# Changes to a minibinder against a CRM domain-containing protein

The target was a CRM domain-containing protein from unclassified Candidatus Bathyarchaeota.

Target sequence: MSQVRNDQTLSNEPRKNPKKKRFHRLKRRSSNLKPKIWIGKTGVTDALIEQLNKQLKSDKLVKVKTQKVAIANKDLLEITKIVAVATKSSIVDVRGSTFTLYKPKTSTGNKKSTK

Starting binder sequence: SEMREYMEQLWEVLKEVFKVPPEDEARLDRMMRRAQREAKNELELFRKMMRIIIEYDREQQAKRRANQ

The two are predicted to dock like this:
Amino acid sequence: MSQVRNDQTLSNEPRKNPKKKRFHRLKRRSSNLKPKIWIGKTGVTDALIEQLNKQLKSDKLVKVKTQKVAIANKDLLEITKIVAVATKSSIVDVRGSTFTLYKPKTSTGNKKSTK
Amino acid sequence: SEMREYMEQLWEVLKEVFKVPPEDEARLDRMMRRAQREAKNELELFRKMMRIIIEYDREQQAKRRANQ
């Protein structure tokens, strides 16, 4: 089987990788996602992180809506960085008053529970 | 080491977001280390970390107003 055929030999191209395609797909999905978790005046609390960890384990891709004054008037990107590290998740999208996090499947999860 | 790694990562992000200058880092790092010894689980440590950084921020804002 010849490697001269097109697509099969593109694996060594540095700018084309499957992670970029998955990220683009996740970002597009984020646009249609409804927020499931809200950050209000109390800001980023341990209860919020616990709630978000459970939701990410179940749904993997979770949109969060924030109020402007969630943490000492830090902007949305700064809040997103804190929450992403705290939940061990990746930032998919940050816009308006929302951000979307993604956590890969297969963590030390029990059965998912949905409500 | 996984809990330590991620909590240290979070602490560095907090110092960055709150723009902690080098002159204050050693003091805050000592408070963080004490919190690590006192906290019995991740959520308690997270709560203590947030308290440290938010109280620091309030102190800095008060200094800023006094210097106006």
């Amino acid at each position: 089987m010849s490697q001269v055929r097109n697509d099969q030999t593109l694996s060594n191209e540095p700018r084309k990788n499957p992670k970029k395609k998955r990220f683009h797909r996740l970002k597009r999905r984020s646009s249609n996602l409804k927020p499931k978790i809200w950050i209000g005046k109390t800001g980023v609390t341990d209860a919020l992180i616990e709630q978000l960890n459970k939701q990410l384990k179940s749904d993997k891709l979770v949109k969060v809506k924030t109020q402007k004054v969630a943490i000492a008037n830090k902007d949305l990107l700064e809040i997103t960085k804190i929450v992403a590290v705290a939940t061990k998740s990746s930032i998919v999208d940050v816009r308006g008053s929302t951000f979307t996090l993604y956590k890969p499947k297969t963590s030390t999860g029990n059965k998912k529970s949905t409500k | 080491s996984e809990m330590r790694e991620y909590m240290e990562q979070l602490w560095e992000v907090l110092k960055e977001v709150f723009k902690v200058p080098p002159e204050d880092e050693a003091r805050l790092d000592r408070m963080m280390r004490r919190a690590q010894r006192e906290a019995k689980n991740e959520l308690e440590l997270f709560r203590k970390m947030m308290r440290i950084i938010i109280e620091y921020d309030r102190e800095q804002q008060a200094k800023r107003r006094a210097n106006q």

All structures and binding outcomes described here were computed predictions, and none was measured in the lab.

Mutant 1. Q9N shortened Gln9, which lay in the binder's first helix against the target's Val85. Under this change, predicted binding was far worse than for the starting design, which remained the running best. The binder could no longer be placed reliably on the target. Asparagine keeps the amide but is a carbon shorter, so reach toward Val85 may have mattered.

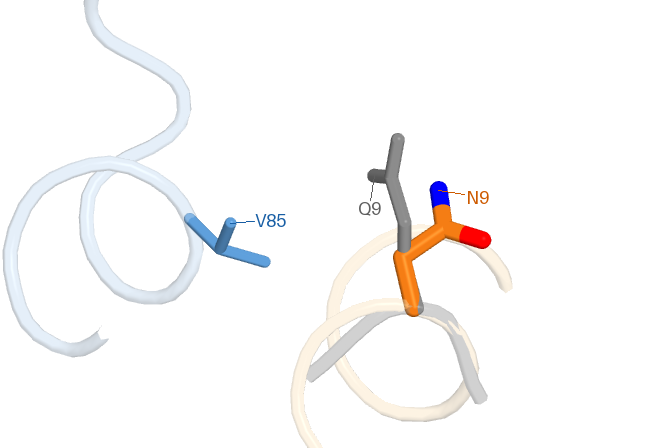
Q9N laid onto the earlier design's pose, with the old side chain in gray, the new one in orange and the target's Val85 in blue. Throughout, dashed lines are the polar contacts of just the one model drawn; some don't hold up in repeat predictions, and the text doesn't count them.

Mutant 2. R47Y replaced Arg47 in the binder's third helix, which rested against the target's Asp46 and formed a salt bridge with it. The model said this greatly weakened the interface, and the change was dropped. No trustworthy binding arrangement emerged. Losing the positive charge beside Asp46, or putting a rigid ring where a flexible chain had been, could have been responsible.

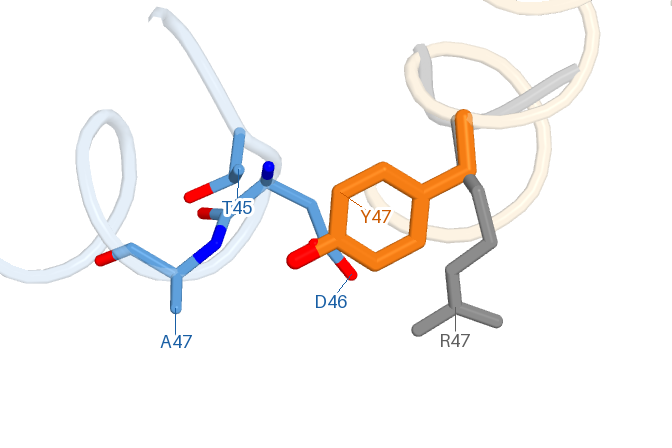
R47Y laid onto the earlier design's pose, with the target's Thr45, Asp46 and Ala47.

Mutant 3. E12N removed a negative charge from the first helix, where Glu12 had no lasting contact with the target. Once it was introduced, the design became a tighter binder in the prediction and took over as the running best. Asn12 did not engage the target either, so the contacts did not explain the gain.

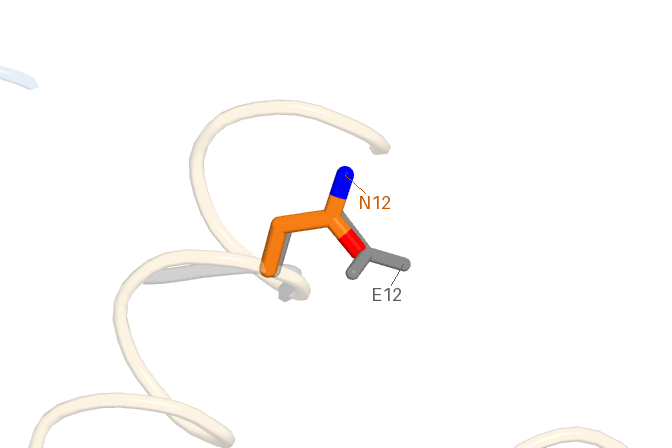
E12N, with no target residue close enough to be drawn.

Mutant 4. V13E put an acid in place of Val13, a first-helix residue nestled against the target's Lys81 and Ile82. Under this change, computed binding was far worse, and the running best was kept. The model found no dependable placement for the mutant. At this stage the interface probably relied on valine's nonpolar contact with Ile82 and the hydrocarbon stem of Lys81.

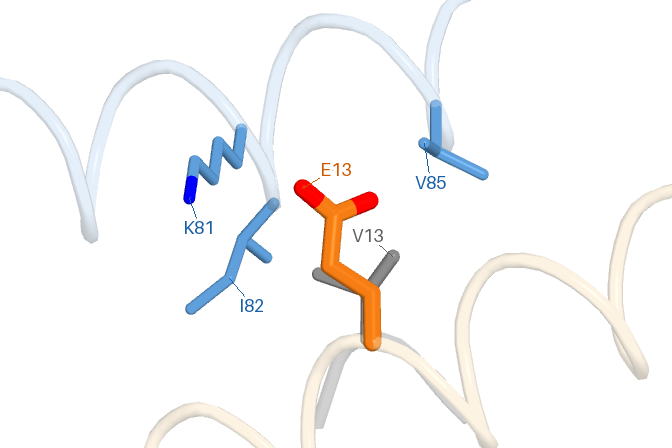
V13E laid onto the earlier design's pose, with the target's Lys81, Ile82 and Val85.

Mutant 5. V13A trimmed the same valine, next to the target's Lys81 and Ile82, to a methyl group. According to the model, this weakened the interface severely, and it was not carried forward. The binder's position again became uncertain. Alanine generally suits helices, so lost nonpolar contact seemed a likelier cause in this sequence than a disrupted helix.

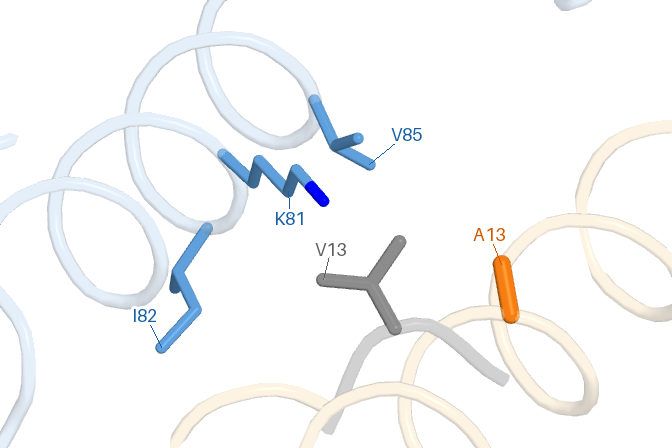
V13A with the target's Lys81, Ile82 and Val85.

Mutant 6. K48L exchanged a positive side chain for a nonpolar one in the third helix, where Lys48 made no consistent target contact. With leucine in place, the design was predicted to bind more tightly, and K48L joined E12N in the running best. Leu48 also stayed off the target. It may have steadied the binder's own fold, but the contacts offered no explanation.

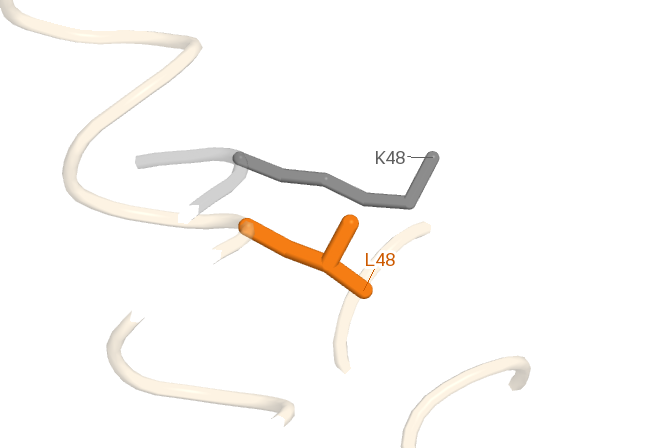
K48L, with no target residue near enough to show.

Mutant 7. L10M replaced the branched Leu10 of the first helix, which touched the target's Val85 and Ala86. Under L10M, modelled binding was far worse, and leucine was retained. Met10 kept those neighbors and also reached the target's Ile82, while the binder's Tyr6 picked up Val85. The longer, more flexible methionine perhaps fitted less snugly, a reminder that touching more residues need not improve a design.

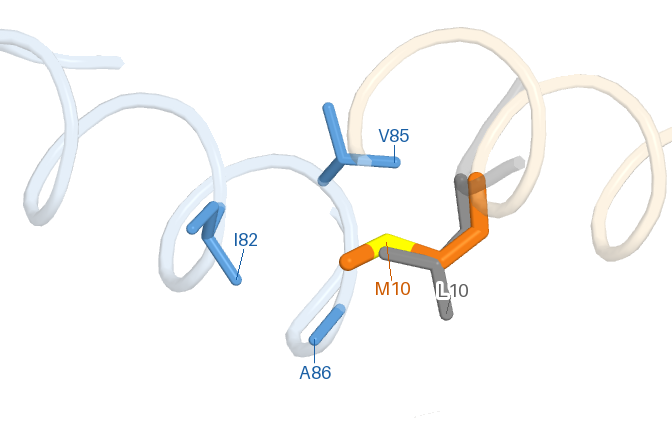
L10M with the target's Ile82, Val85 and Ala86.

Mutant 8. I54L moved the branch point of Ile54, a third-helix residue without a stable target contact. The model said the interface stayed about as strong, so the running best stood. Leu54 grazed the target's Ile71 and Ala72, and the binder's Phe18 gained contact with Ala72, but its Arg47 lost the salt bridge to the target's Asp46. These shifts may have offset each other, or simply mattered little.

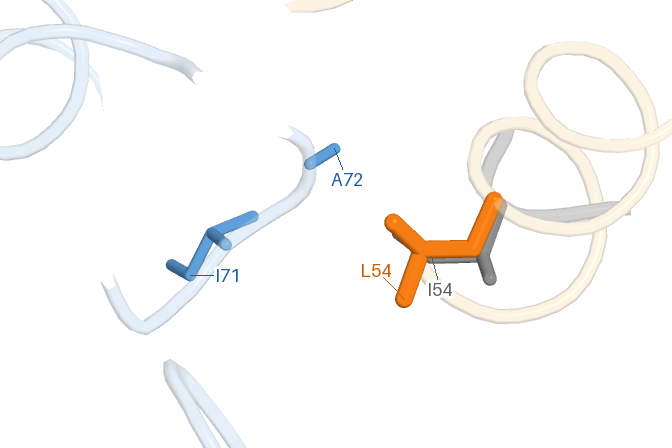
I54L with the target's Ile71 and Ala72.

Mutant 9. Q61E turned an amide into an acid late in the third helix, where Gln61 had no regular partner on the target. Once it was introduced, the design became a far weaker binder in the prediction, and the change was discarded. Glu61 found no partner either, although the binder's Tyr6 gained contact with the target's Val85. The contacts did not account for the loss; an indirect effect of the added charge was one possibility.

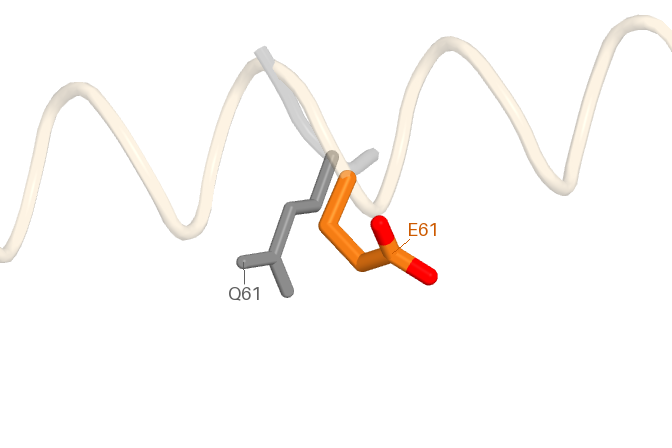
Q61E, with no target residue close enough to be drawn.

Mutant 10. V13N placed a small polar amide where the binder's Val13 met the target's Lys81 and Ile82. Under this change, predicted binding was much worse, and valine stayed. No reliable complex was obtained. As with glutamate and alanine, the result suggested that the design, as it then stood, depended on valine's fit against this target helix.

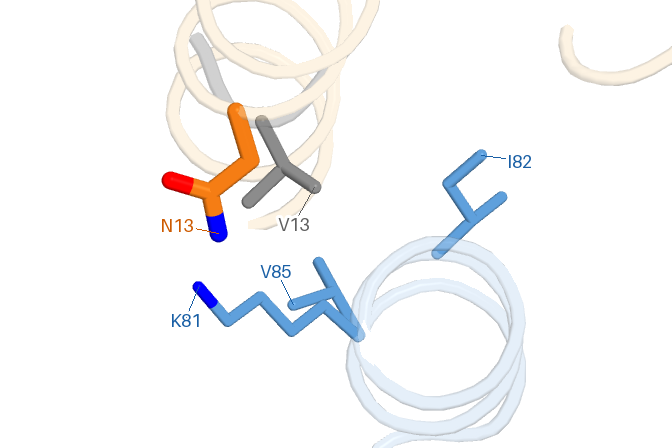
V13N laid onto the earlier design's pose, with the target's Lys81, Ile82 and Val85.

Mutant 11. M7R put a positive charge in the first helix at Met7, which had no persistent contact with the target. The model said this strengthened the interface, and M7R joined E12N and K48L in the running best. Arg7 itself did not engage the target. Elsewhere, the binder's Val13 gained contact with the target's Val85, its Glu16 formed a salt bridge with the target's Lys81, and its Leu10 lost touch with the target's Ala86. Arginine therefore seemed to act indirectly, perhaps by altering how the first helix was seated.

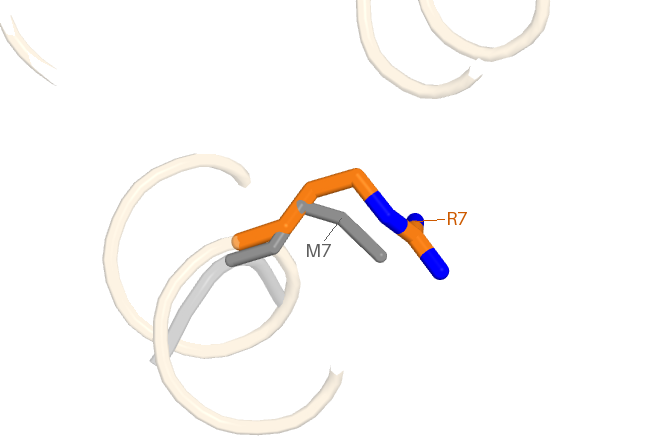
M7R, with no target residue near enough to show.

Mutant 12. E42D shortened Glu42 in the third helix, which by now formed a salt bridge with the target's Lys88. With aspartate in place, the binder was predicted to be neither tighter nor weaker, and the running best was unchanged. Asp42 kept the salt bridge, probably because the flexible lysine could reach an acid of either length.

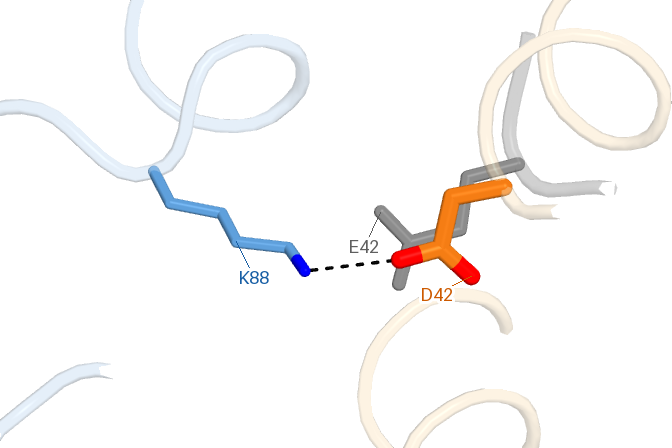
E42D with the target's Lys88.

Mutant 13. V13A was tried again, now on a running best whose Val13 touched the target's Lys81, Ile82 and Val85. Under V13A, computed binding was essentially unaffected, and the change was not adopted. Ala13 kept only the contact with Val85. The same change had been very costly before K48L and M7R were present, so the binder had apparently come to depend less on this side chain, possibly helped by its Glu16 salt bridge.

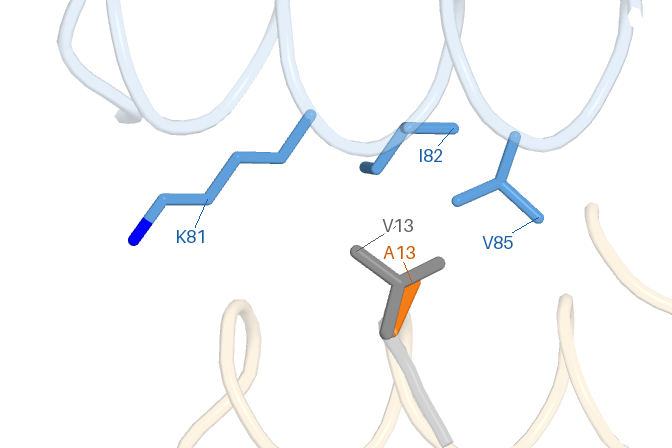
V13A with the target's Lys81, Ile82 and Val85.

Mutant 14. L43Y brought a hydroxyl-bearing ring to the third helix, where Leu43 lay against the target's Asp46, Ile49 and Glu50. In the model, this left the strength of the interface intact, and leucine was kept. Tyr43 still met Ile49 and Glu50, gave up Asp46 and made a hydrogen bond to the target's Asn53. The new bond may merely have compensated for the lost contact, since polar groups also pay a price for leaving water.

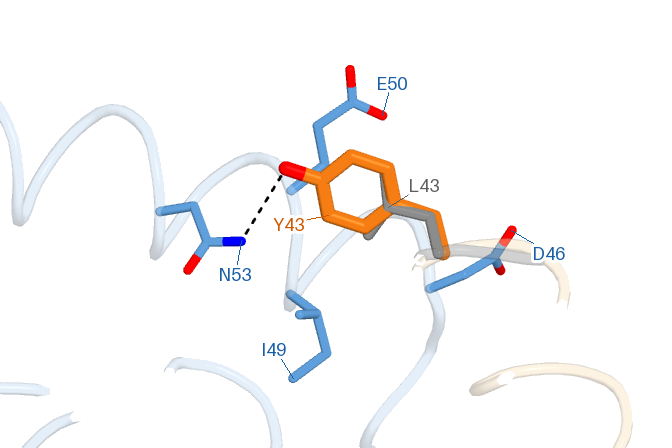
L43Y with the target's Asp46, Ile49, Glu50 and Asn53.

Mutant 15. D57F swapped an acid for an aromatic ring at Asp57, a third-helix residue that only brushed the target's loop residues Ala72 and Lys74. Once it was introduced, predicted binding was neither tighter nor weaker, so the running best stood. Phe57 settled against Ala72, and the binder's Val17 gained a backbone hydrogen bond to the target's Lys74. This position was perhaps too peripheral for extra nonpolar contact to help.

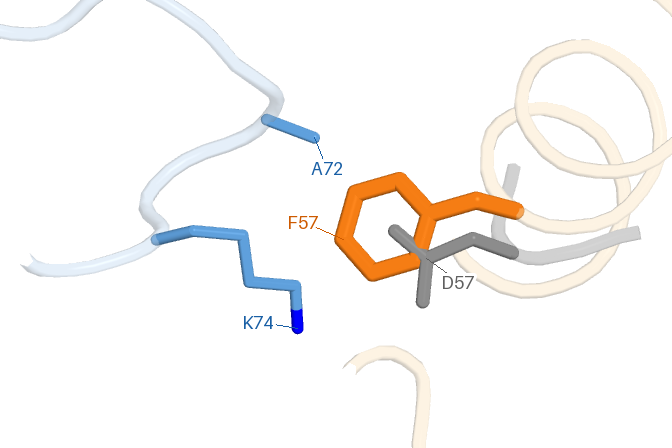
D57F with the target's Ala72 and Lys74.

Mutant 16. L14M replaced Leu14 in the first helix, which leaned on the target's Ile82. Under this change, modelled binding was about the same, and leucine remained. Met14 had no sustained contact with the target. The binder's Val13 and Val17, which also touched Ile82 in the running best, probably covered that residue well enough.

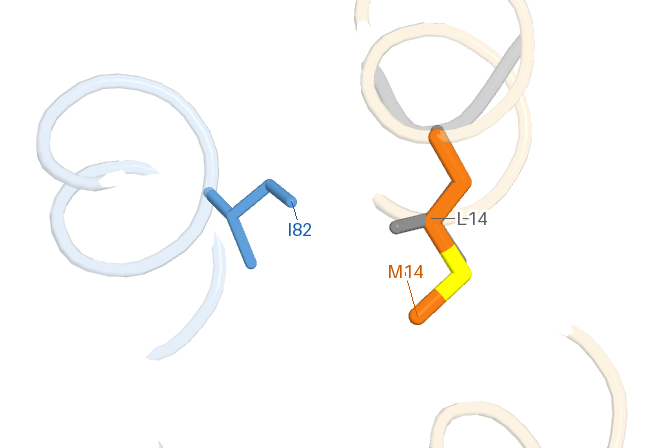
L14M with the target's Ile82.

Mutant 17. D57N neutralized the binder's Asp57, in light contact with the target's Ala72 and Lys74, while preserving its size. The model said the interface held at about the same strength, and the change was not kept. Asn57 just skimmed Ala72, and the backbone hydrogen bond between the binder's Val17 and the target's Lys74 appeared again. Taken with D57F, this suggested that neither charge nor bulk mattered much here.

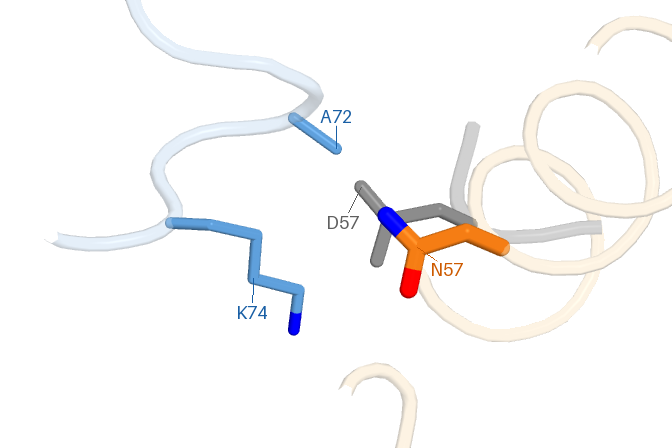
D57N with the target's Ala72 and Lys74.

Mutant 18. L43F put a plain aromatic ring where the binder's Leu43 contacted the target's Asp46, Ile49 and Glu50. With phenylalanine introduced, the design was expected to bind about as tightly as the running best, which was retained. Phe43 lay against Ile49 and Glu50 but had no hydroxyl to offer the target's Asn53. Leucine, tyrosine and phenylalanine fared alike, so covering Ile49 and Glu50 appeared to be sufficient.

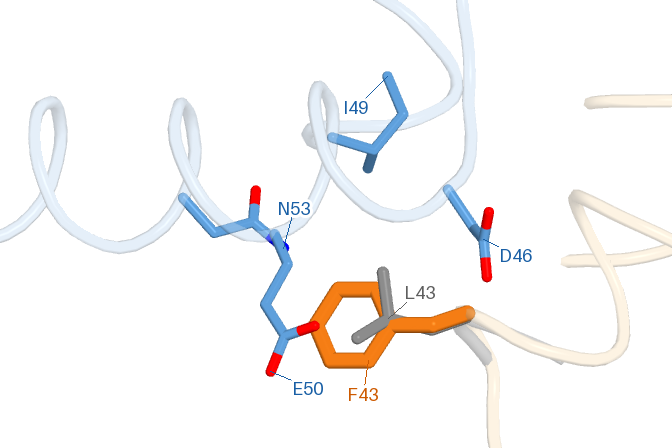
L43F with the target's Asp46, Ile49, Glu50 and Asn53.

Mutant 19. V13E was repeated on the running best, with the binder's Val13 against the target's Lys81, Ile82 and Val85. Under V13E, predicted binding was about unchanged, and valine was kept. Glu13 preserved those contacts, presumably through the hydrocarbon part of its side chain, while the binder's Glu16 lost its salt bridge with Lys81. That bridge alone was therefore unlikely to explain why position 13 had become tolerant.

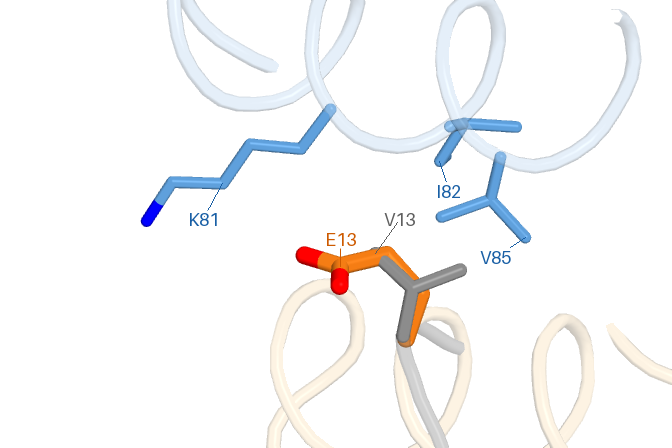
V13E with the target's Lys81, Ile82 and Val85.

The best design overall carried M7R, E12N and K48L. It was predicted to bind far better than the starting design, and its interface was modelled with confidence.

Final binder sequence: SEMREYREQLWNVLKEVFKVPPEDEARLDRMMRRAQREAKNELELFRLMMRIIIEYDREQQAKRRANQ

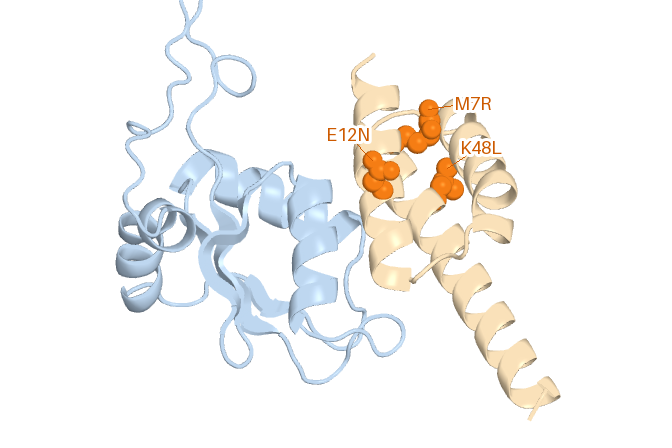
The whole final complex, with the target in pale blue, the binder in pale orange and the side chains that differ from the start as orange spheres.

The predictions favored a binder that covered the target's nonpolar side chains with two helices and paired nearby charges. Along the binder's first helix, Val13, Leu14 and Val17 gathered around the target's Ile82, with Val13 also reaching Val85 and Phe18 lying against the target's Lys74. The binder's Tyr6 touched the target's Ala86 and Lys88 and hydrogen-bonded to the Ala86 backbone. From the third helix, the aromatic Phe46 spanned the target's Val44, Thr45, Asp46, Ile49 and Ala86, while leucine or an aromatic ring at binder position 43 covered Ile49 and Glu50. The binder's Glu16, Lys19 and Glu42 formed salt bridges with the target's Lys81, Glu78 and Lys88, respectively, and either acid served at position 42. Binder positions 6, 16 to 19 and 46 were never varied, so the case for their side chains rested on modelled contacts alone.

The predictions also favored Arg7, Asn12 and Leu48 in the binder, although none held a steady contact with the target, whereas new contacts from positions 43, 54 and 57 brought no clear gain. They argued strongly against Q9N, L10M, R47Y and Q61E, each tested only in an earlier version of the design. Valine was the safest choice at position 13: alanine, glutamate and asparagine were all very costly before M7R, and although the first two were tolerated afterward, neither improved predicted binding.